# Fitting an antibody Fv to a putative quinol monooxygenase

A glutamine at the end of a helix sits at the heart of this site, touched by both chains of the starting antibody Fv. It belongs to the target, a putative quinol monooxygenase from Bacillaceae.

Target sequence: MGPVIITAVLKAKQGNEQKLYEELIKVASASQQEEGCTQYRLHQSIEDGGLFVLYESYRDEESLQLHIDSPHYKGYRETIQHLIETREVHKLGQII

Starting design: VH: QVQLQESGPGLVKPSQTLSLTCSFSGFSLTDYVTGVGWIRQPSGKGLEWLAYIALLGYKLYNPSLKSRLTISKDTSKNQVSLKITSVTAADTAVYFCARLKKGAFRYWGQGTLVTVSS VL: DIQMTQSTSSLSASVGDRVTITCRASQRIIKALAWYQQKPGKAVKLLIYYASKLHSGVPSRFSGSGSGTDYTLTISSLQQEDFATYFCQQGYSLESTFGQGTKLEIK

In silico complex, binder last:
Amino acid sequence: MGPVIITAVLKAKQGNEQKLYEELIKVASASQQEEGCTQYRLHQSIEDGGLFVLYESYRDEESLQLHIDSPHYKGYRETIQHLIETREVHKLGQII
Amino acid sequence: QVQLQESGPGLVKPSQTLSLTCSFSGFSLTDYVTGVGWIRQPSGKGLEWLAYIALLGYKLYNPSLKSRLTISKDTSKNQVSLKITSVTAADTAVYFCARLKKGAFRYWGQGTLVTVSS
Amino acid sequence: DIQMTQSTSSLSASVGDRVTITCRASQRIIKALAWYQQKPGKAVKLLIYYASKLHSGVPSRFSGSGSGTDYTLTISSLQQEDFATYFCQQGYSLESTFGQGTKLEIK
């Protein structure tokens, strides 16, 4: 069985780009310390500085659930809801 | 092999700034899953985490002390520094730096004693 | 913040004894728990991470267990070199917190 992959696309409300960046760095730093999180990468669009993409990899479904249940994830979700215009999340299985 | 070593002033007068340096080898702050933390231990007492710094400059401080703490890094020298302002006798302790990876401090320096005294 | 409590500050034991040290978190930490050993005047050594995983070079007589809020370190047959102070630490939050320590003394 391959890892569980998450791709999250977040668009900041105009003027909230730096604040969203800071929150994303915070949640990424905590998530990278999770035993079951094998990758957690934050990207910023070259063409749109308010567009961010997270690439996340978890060893298994249980590891993903532990991430979702974590206080750093819950705190991040609560904080960013006022910072973002849109959020699009995809749960993926690795093919290659 | 991973090694960390603390250096500090030994003695600091009250109200002054305490400066500590952690020099390390066997790993780099270019690894996104690793960081360096500072922990202190007053004589005969427990361990208190102070601060953490990671590759992208993300910094985190013990909330009870954060107004007095500044952590920084010099990636080219494999060094991490901690400053504590306005020190008192309560800041007398052995100071450790340690490599954090996956929620645990995997390797620790030997520690450096700092005494705050007039 | 997440408080870590080691209710026993000192234990006496003899070489060969089975020793259990406990640690309780103020909230669930989902096995993000480490155990450390410290001898007087010495650097701290990691023993166990993720509640039960043995760190490289640690003798197999050390083991960890637990989930949720309650965790234990067990030394199955105490050796002379194991007399030390033992600390638990939560790594669930980057704001790490440590237990107060349990000193294991020679009986």

All structures and outcomes here are computed, so the rankings describe predicted interface quality with no experiment behind them. Binder residues are marked VH or VL and numbered sequentially along each chain. The template is the best design so far, and every variant is made from it.

## 1. VL position 30

Q: What does I to H at position 30 of VL, in CDR-L1, do?

A: The variant ranks better and becomes the template. Both side chains rest against target L66, so the contacts alone do not explain the gain. A more polar residue may suit the surroundings.

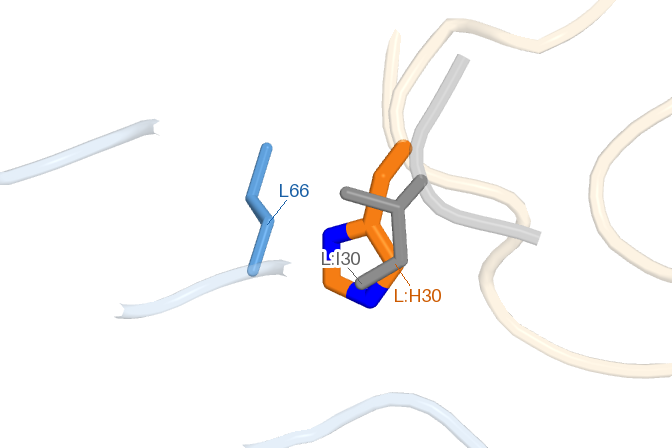
VL I to H at position 30 beside target L66, with the old side chain gray, the new one orange and the target blue. Each close-up shows one of several predicted models, with close polar atoms joined by dashes; only those that persist from model to model count as bonds in the text.

## 2. VH position 58

Q: How does Y to Q at position 58 of VH, in CDR-H2, fare?

A: It is predicted to bind more weakly, so tyrosine stays. Glutamine still meets target K26 and S29, but probably covers this helix less well than a broad ring. Elsewhere, VH Y32 loses its contact with target Q32.

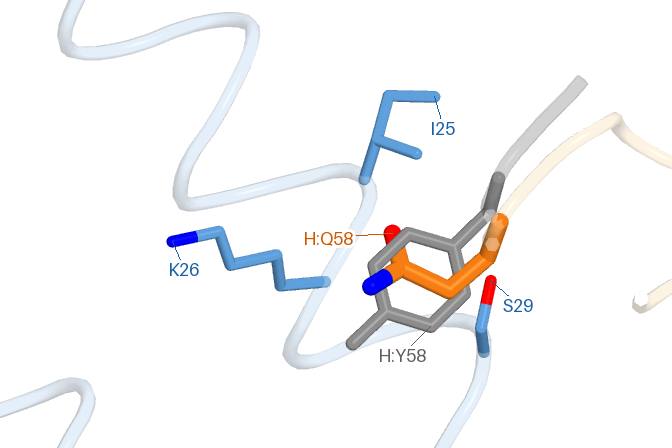
VH Y to Q at position 58, with target I25, K26 and S29.

## 3. VH positions 58 and 102

Q: What if VH takes Y to S at position 58 and, in CDR-H3, K to Y at position 102?

A: The pair is far inferior by the score and is dropped. In the template, VH Y58 lies against the helix, while VH K102 hydrogen-bonds to the backbone of target Q32, E34 and C37. The variant cannot be placed reliably on the target, and either mutation could be responsible.

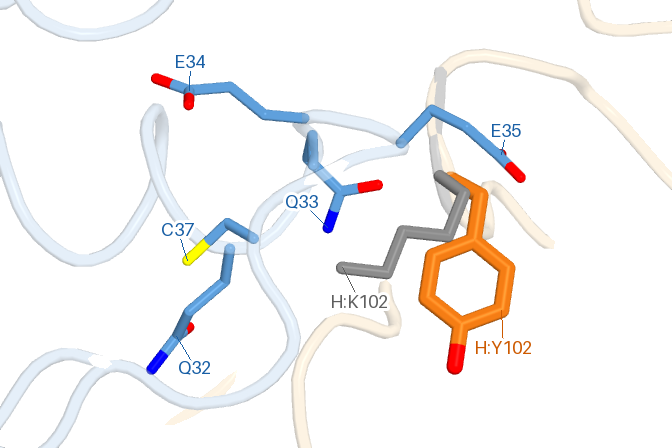
VH K to Y at position 102, laid onto the template's pose, with target Q32 to E35 and C37.

## 4. VL position 49

Q: What follows from Y to F at position 49, in the VL framework?

A: The ranking is about the same, and the template stands. Neither ring holds a steady target contact, which may be why the hydroxyl is dispensable.

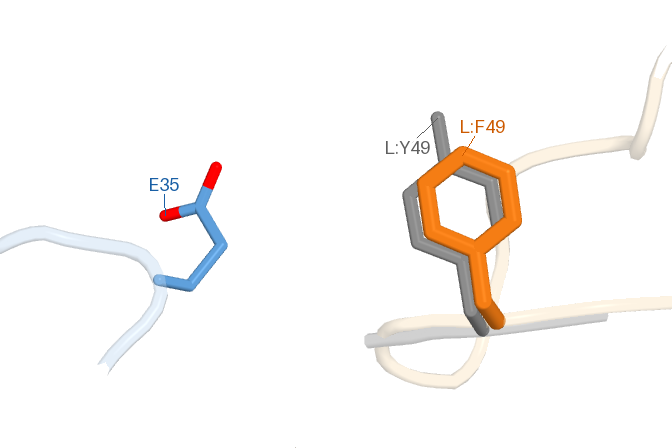
VL Y to F at position 49, with target E35.

## 5. VL position 30

Q: How does H to S at position 30 of VL compare?

A: It is about level by the score, so histidine stays. Serine also touches target L66. Since such a small residue matches histidine, the advantage over isoleucine may come from polarity more than from the ring.

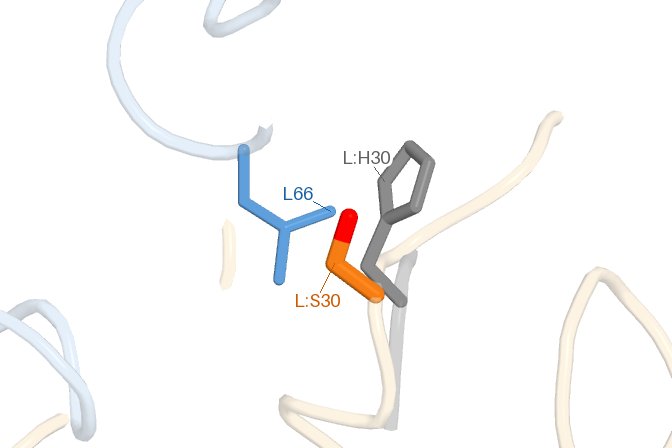
VL H to S at position 30, with target L66.

## 6. VL position 92

Q: What does Y to N at position 92 of VL, in CDR-L3, do?

A: The variant ranks worse and is set aside. Tyrosine leans on target P71, whereas asparagine makes no lasting contact. Aromatic rings pair well with proline, and losing that pairing is the likely cost.

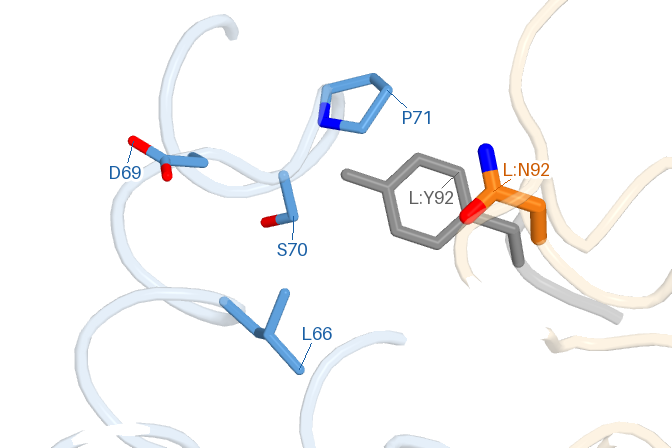
VL Y to N at position 92, with target L66, D69, S70 and P71.

## 7. VL position 27

Q: What about Q to M at position 27 of VL, in CDR-L1?

A: Predicted binding is essentially unchanged, and glutamine stays. Neither residue consistently reaches the target, so the more hydrophobic methionine apparently finds nothing there to cover.

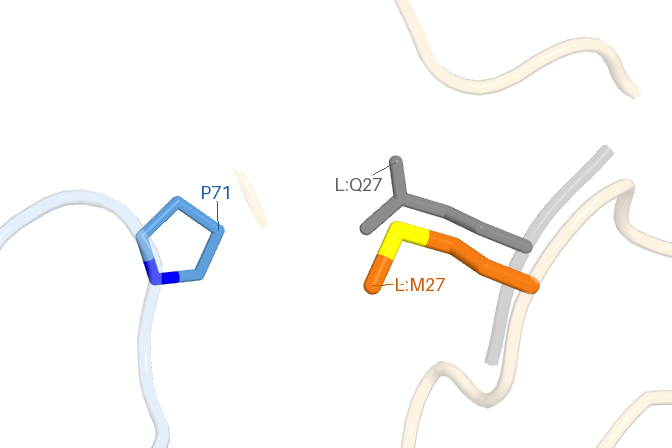
VL Q to M at position 27, with target P71.

## 8. VL position 55

Q: How does H to R at position 55 of VL, in CDR-L2, fare?

A: It ranks about the same and is not kept. Arginine brings length and positive charge but, like histidine, has no steady partner on the target.

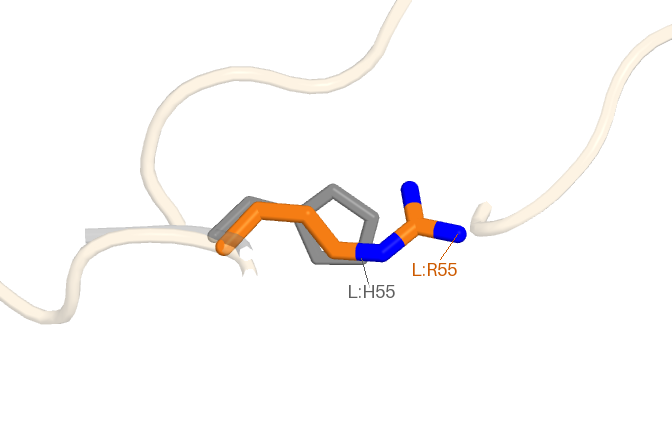
VL H to R at position 55, with no target residue near enough to draw.

## 9. VH position 102 and VL position 92

Q: What happens with K to Y at position 102 of VH plus Y to P at position 92 of VL?

A: The variant is predicted to bind far more weakly and is dropped. It gives up both the lysine that bonds to the target's backbone and the ring that covers target P71. No dependable binding geometry emerges, and the two effects cannot be separated.

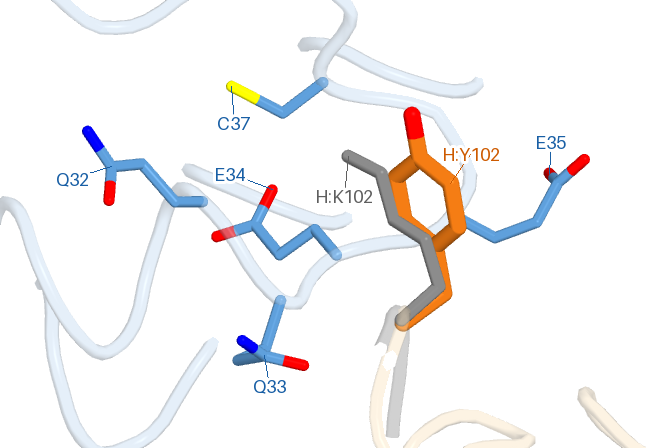
VH K to Y at position 102, with target Q32 to E35 and C37.

## 10. VH position 58 and VL position 94

Q: And Y to D at position 58 of VH with L to G at position 94 of VL, in CDR-L3?

A: This pair ranks far worse, leaving the template in place. VH Y58 normally covers target K26 and S29, and VL L94 covers target A30 and Q33. The new contacts are uncertain, but shrinking both side chains plausibly strips packing from the helix.

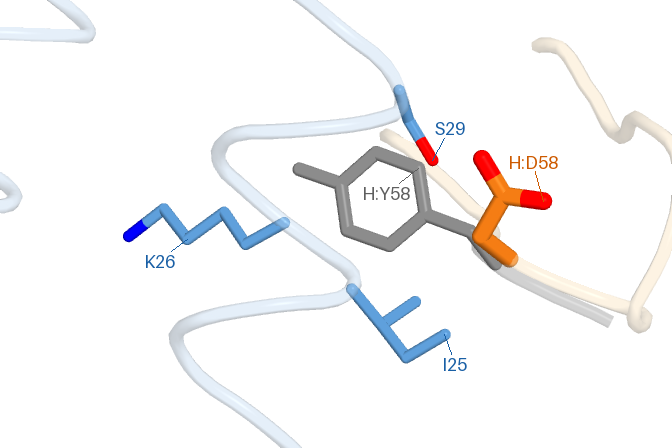
VH Y to D at position 58, laid onto the template's pose, with target I25, K26 and S29.

## 11. VH position 58 and VL position 30

Q: What comes of combining Y to Q at position 58 of VH with H to L at position 30 of VL?

A: The result is far inferior by the score and is discarded. Its placement is too uncertain to tell whether contacts with target K26, S29 and L66 survive. The VH mutation costs less on its own, so leucine seems to add harm here, consistent with a polar preference at VL position 30.

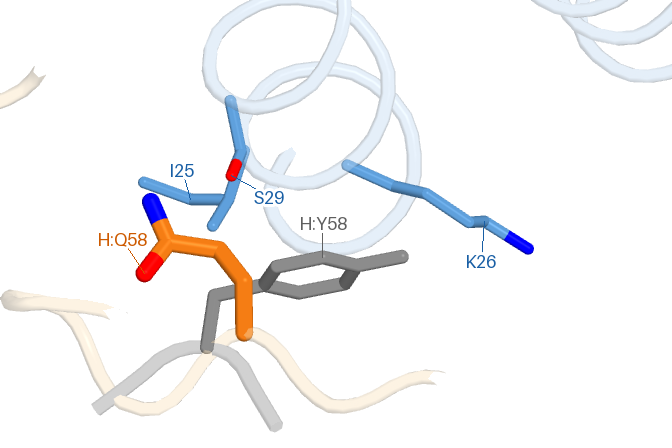
VH Y to Q at position 58, with target I25, K26 and S29.

## 12. VH position 102

Q: What does K to H at position 102 of VH do alone?

A: The variant is predicted to bind far more weakly, so lysine stays. This single mutation leaves the Fv without a reliable placement. Lysine's flexible, positively charged side chain suits the backbone carbonyls of target Q32, E34 and C37, where the helix gives way to a loop. Histidine, shorter and mostly neutral, probably cannot bridge them.

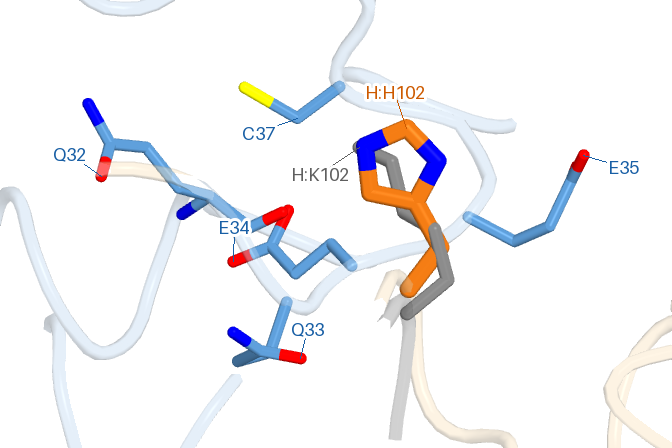
VH K to H at position 102, with target Q32 to E35 and C37.

## 13. VH positions 32 and 102

Q: What if VH carries Y to A at position 32, in CDR-H1, along with K to H at position 102?

A: It ranks far worse and is not kept. Alanine removes the ring that touches target Q32, and the modelled complex is unreliable. Because the histidine mutation is so costly alone, this says little about VH Y32.

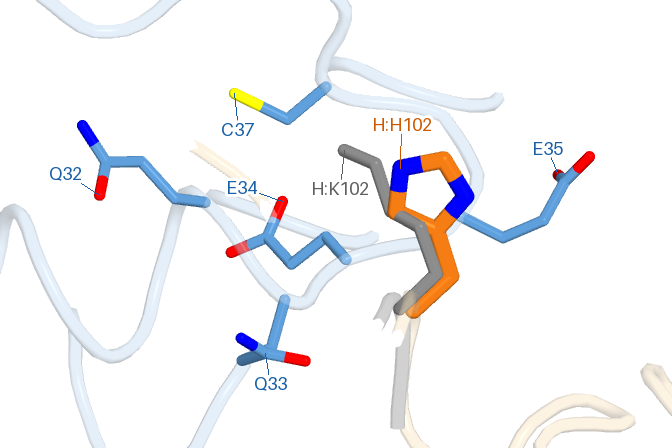
VH K to H at position 102, with target Q32 to E35 and C37.

## 14. VH position 103

Q: How does G to N at position 103 of VH, in CDR-H3, compare?

A: The two are about equal by the score, and glycine stays. Asparagine keeps the backbone hydrogen bond to target Q33 and also presses against that residue. An added contact need not bring a net gain.

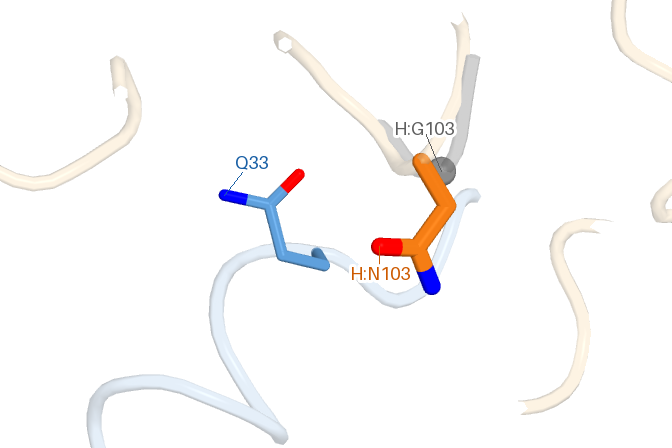
VH G to N at position 103, with target Q33.

## 15. VH positions 33 and 55

Q: What follows when VH takes V to S at position 33, in CDR-H1, and L to Q at position 55, in CDR-H2?

A: The variant is predicted to bind far more tightly, and both mutations enter the template. VH S33 keeps valine's backbone hydrogen bond to target Q33, adds one to target Q32 and nestles against it. VH Q55 just grazes target Q32, where leucine has no steady contact. VH Y32 also gains a hydrogen bond to the backbone of target Y40. The polar replacements may let the loops settle closer to this polar patch, though neither can be credited alone.

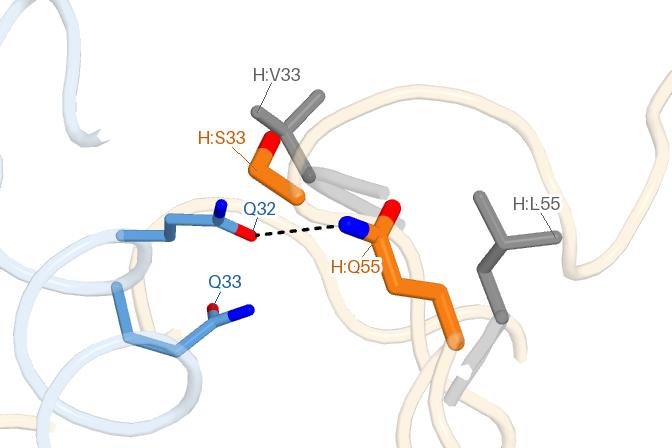
VH V to S at position 33 and L to Q at position 55, with target Q32 and Q33.

## 16. VL position 93

Q: What about S to T at position 93 of VL, in CDR-L3?

A: It is superior by the score and is carried forward. Serine has no steady contact, while threonine brushes target P71. VH Y58 now reaches target I25, and VL L94 trades target Q33 for S29. The benefit may lie in this shift in seating more than in the added methyl group's own contact.

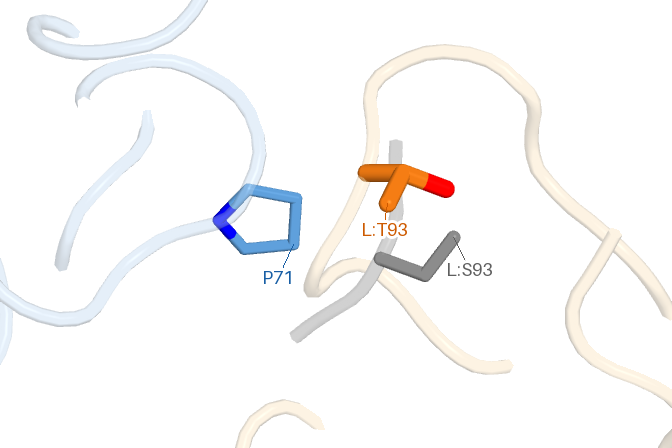
VL S to T at position 93, with target P71.

## 17. VL position 50

Q: How does Y to H at position 50 of VL, in CDR-L2, fare?

A: It ranks about level, so tyrosine stays. Either ring lies against target E35 and seems adequate there. VH Y58 slips off target I25 without evident cost.

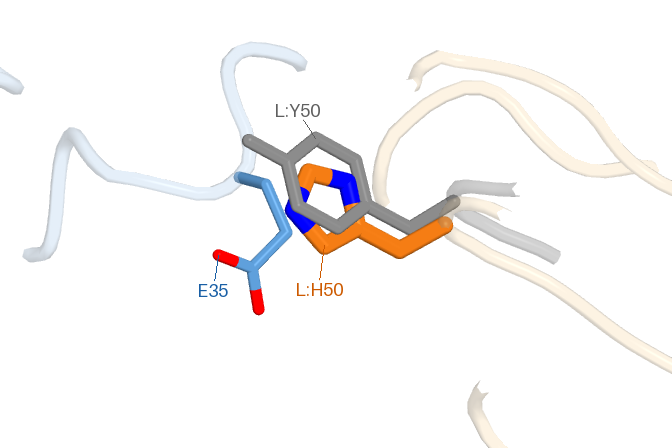
VL Y to H at position 50, with target E35.

## 18. VH position 54

Q: What does A to N at position 54 of VH, in CDR-H2, do?

A: The variant ranks better and becomes the template. Alanine hardly reaches target S29, whereas asparagine hydrogen-bonds to it. Neighbouring VH Q55 also gains a hydrogen bond to target Q32. These two polar links along the helix probably account for the gain.

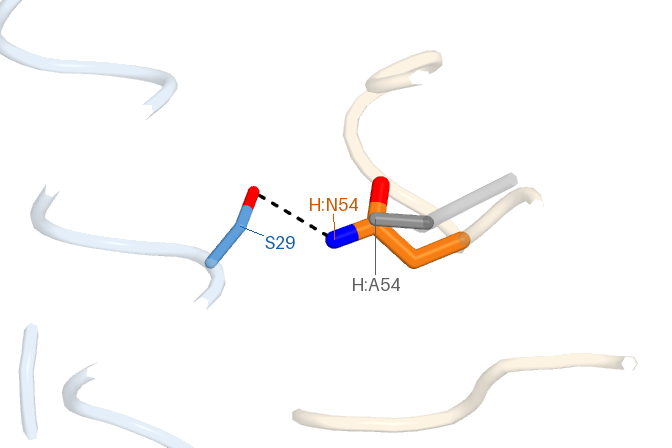
VH A to N at position 54, with target S29.

## What the target wants

Variant 18 is the best overall and ranks far better than the start. It carries the new residues VH S33, N54 and Q55, and VL H30 and T93.

Final design: VH: QVQLQESGPGLVKPSQTLSLTCSFSGFSLTDYSTGVGWIRQPSGKGLEWLAYINQLGYKLYNPSLKSRLTISKDTSKNQVSLKITSVTAADTAVYFCARLKKGAFRYWGQGTLVTVSS VL: DIQMTQSTSSLSASVGDRVTITCRASQRIHKALAWYQQKPGKAVKLLIYYASKLHSGVPSRFSGSGSGTDYTLTISSLQQEDFATYFCQQGYTLESTFGQGTKLEIK

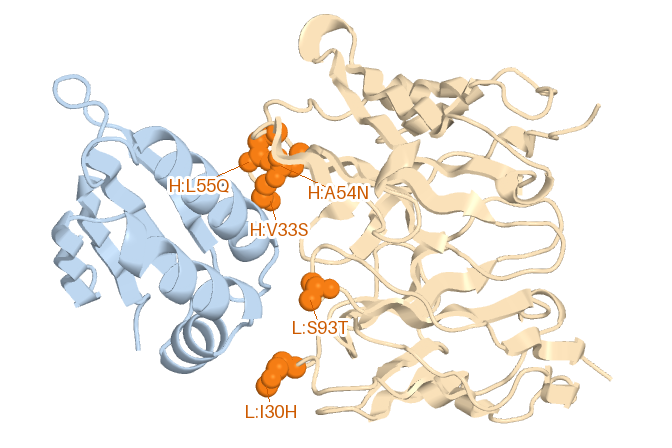
The final complex, with the target pale blue, the binder pale orange and side chains that differ from the start as orange spheres.

The predictions favor a lysine at VH position 102, bonding to the target's backbone where the helix ends. Beside it, VH L100 and the backbones of VH S33, K102 and G103 hold target Q33. They also favor aromatic rings on either side: VH Y58 over target I25, K26 and S29, and VL Y92 on target P71.

Near target S29 and Q32, the preferred residues are neutral and polar, namely VH N54 and the jointly tested VH S33 and Q55. Histidine or serine suits VL position 30, threonine suits VL position 93, and tyrosine or histidine serves at VL position 50. The salt bridge from VL K53 to target E35 and the helix packing of VH L56 and VL L94 also belong to the modelled interface, though none is tested alone.

The predictions argue against putting a ring in place of VH K102, trading VH Y58 or VL Y92 for smaller polar residues, or using a branched hydrophobic residue at VL position 30. They show little to gain from mutations whose side chains stay out of the target's reach.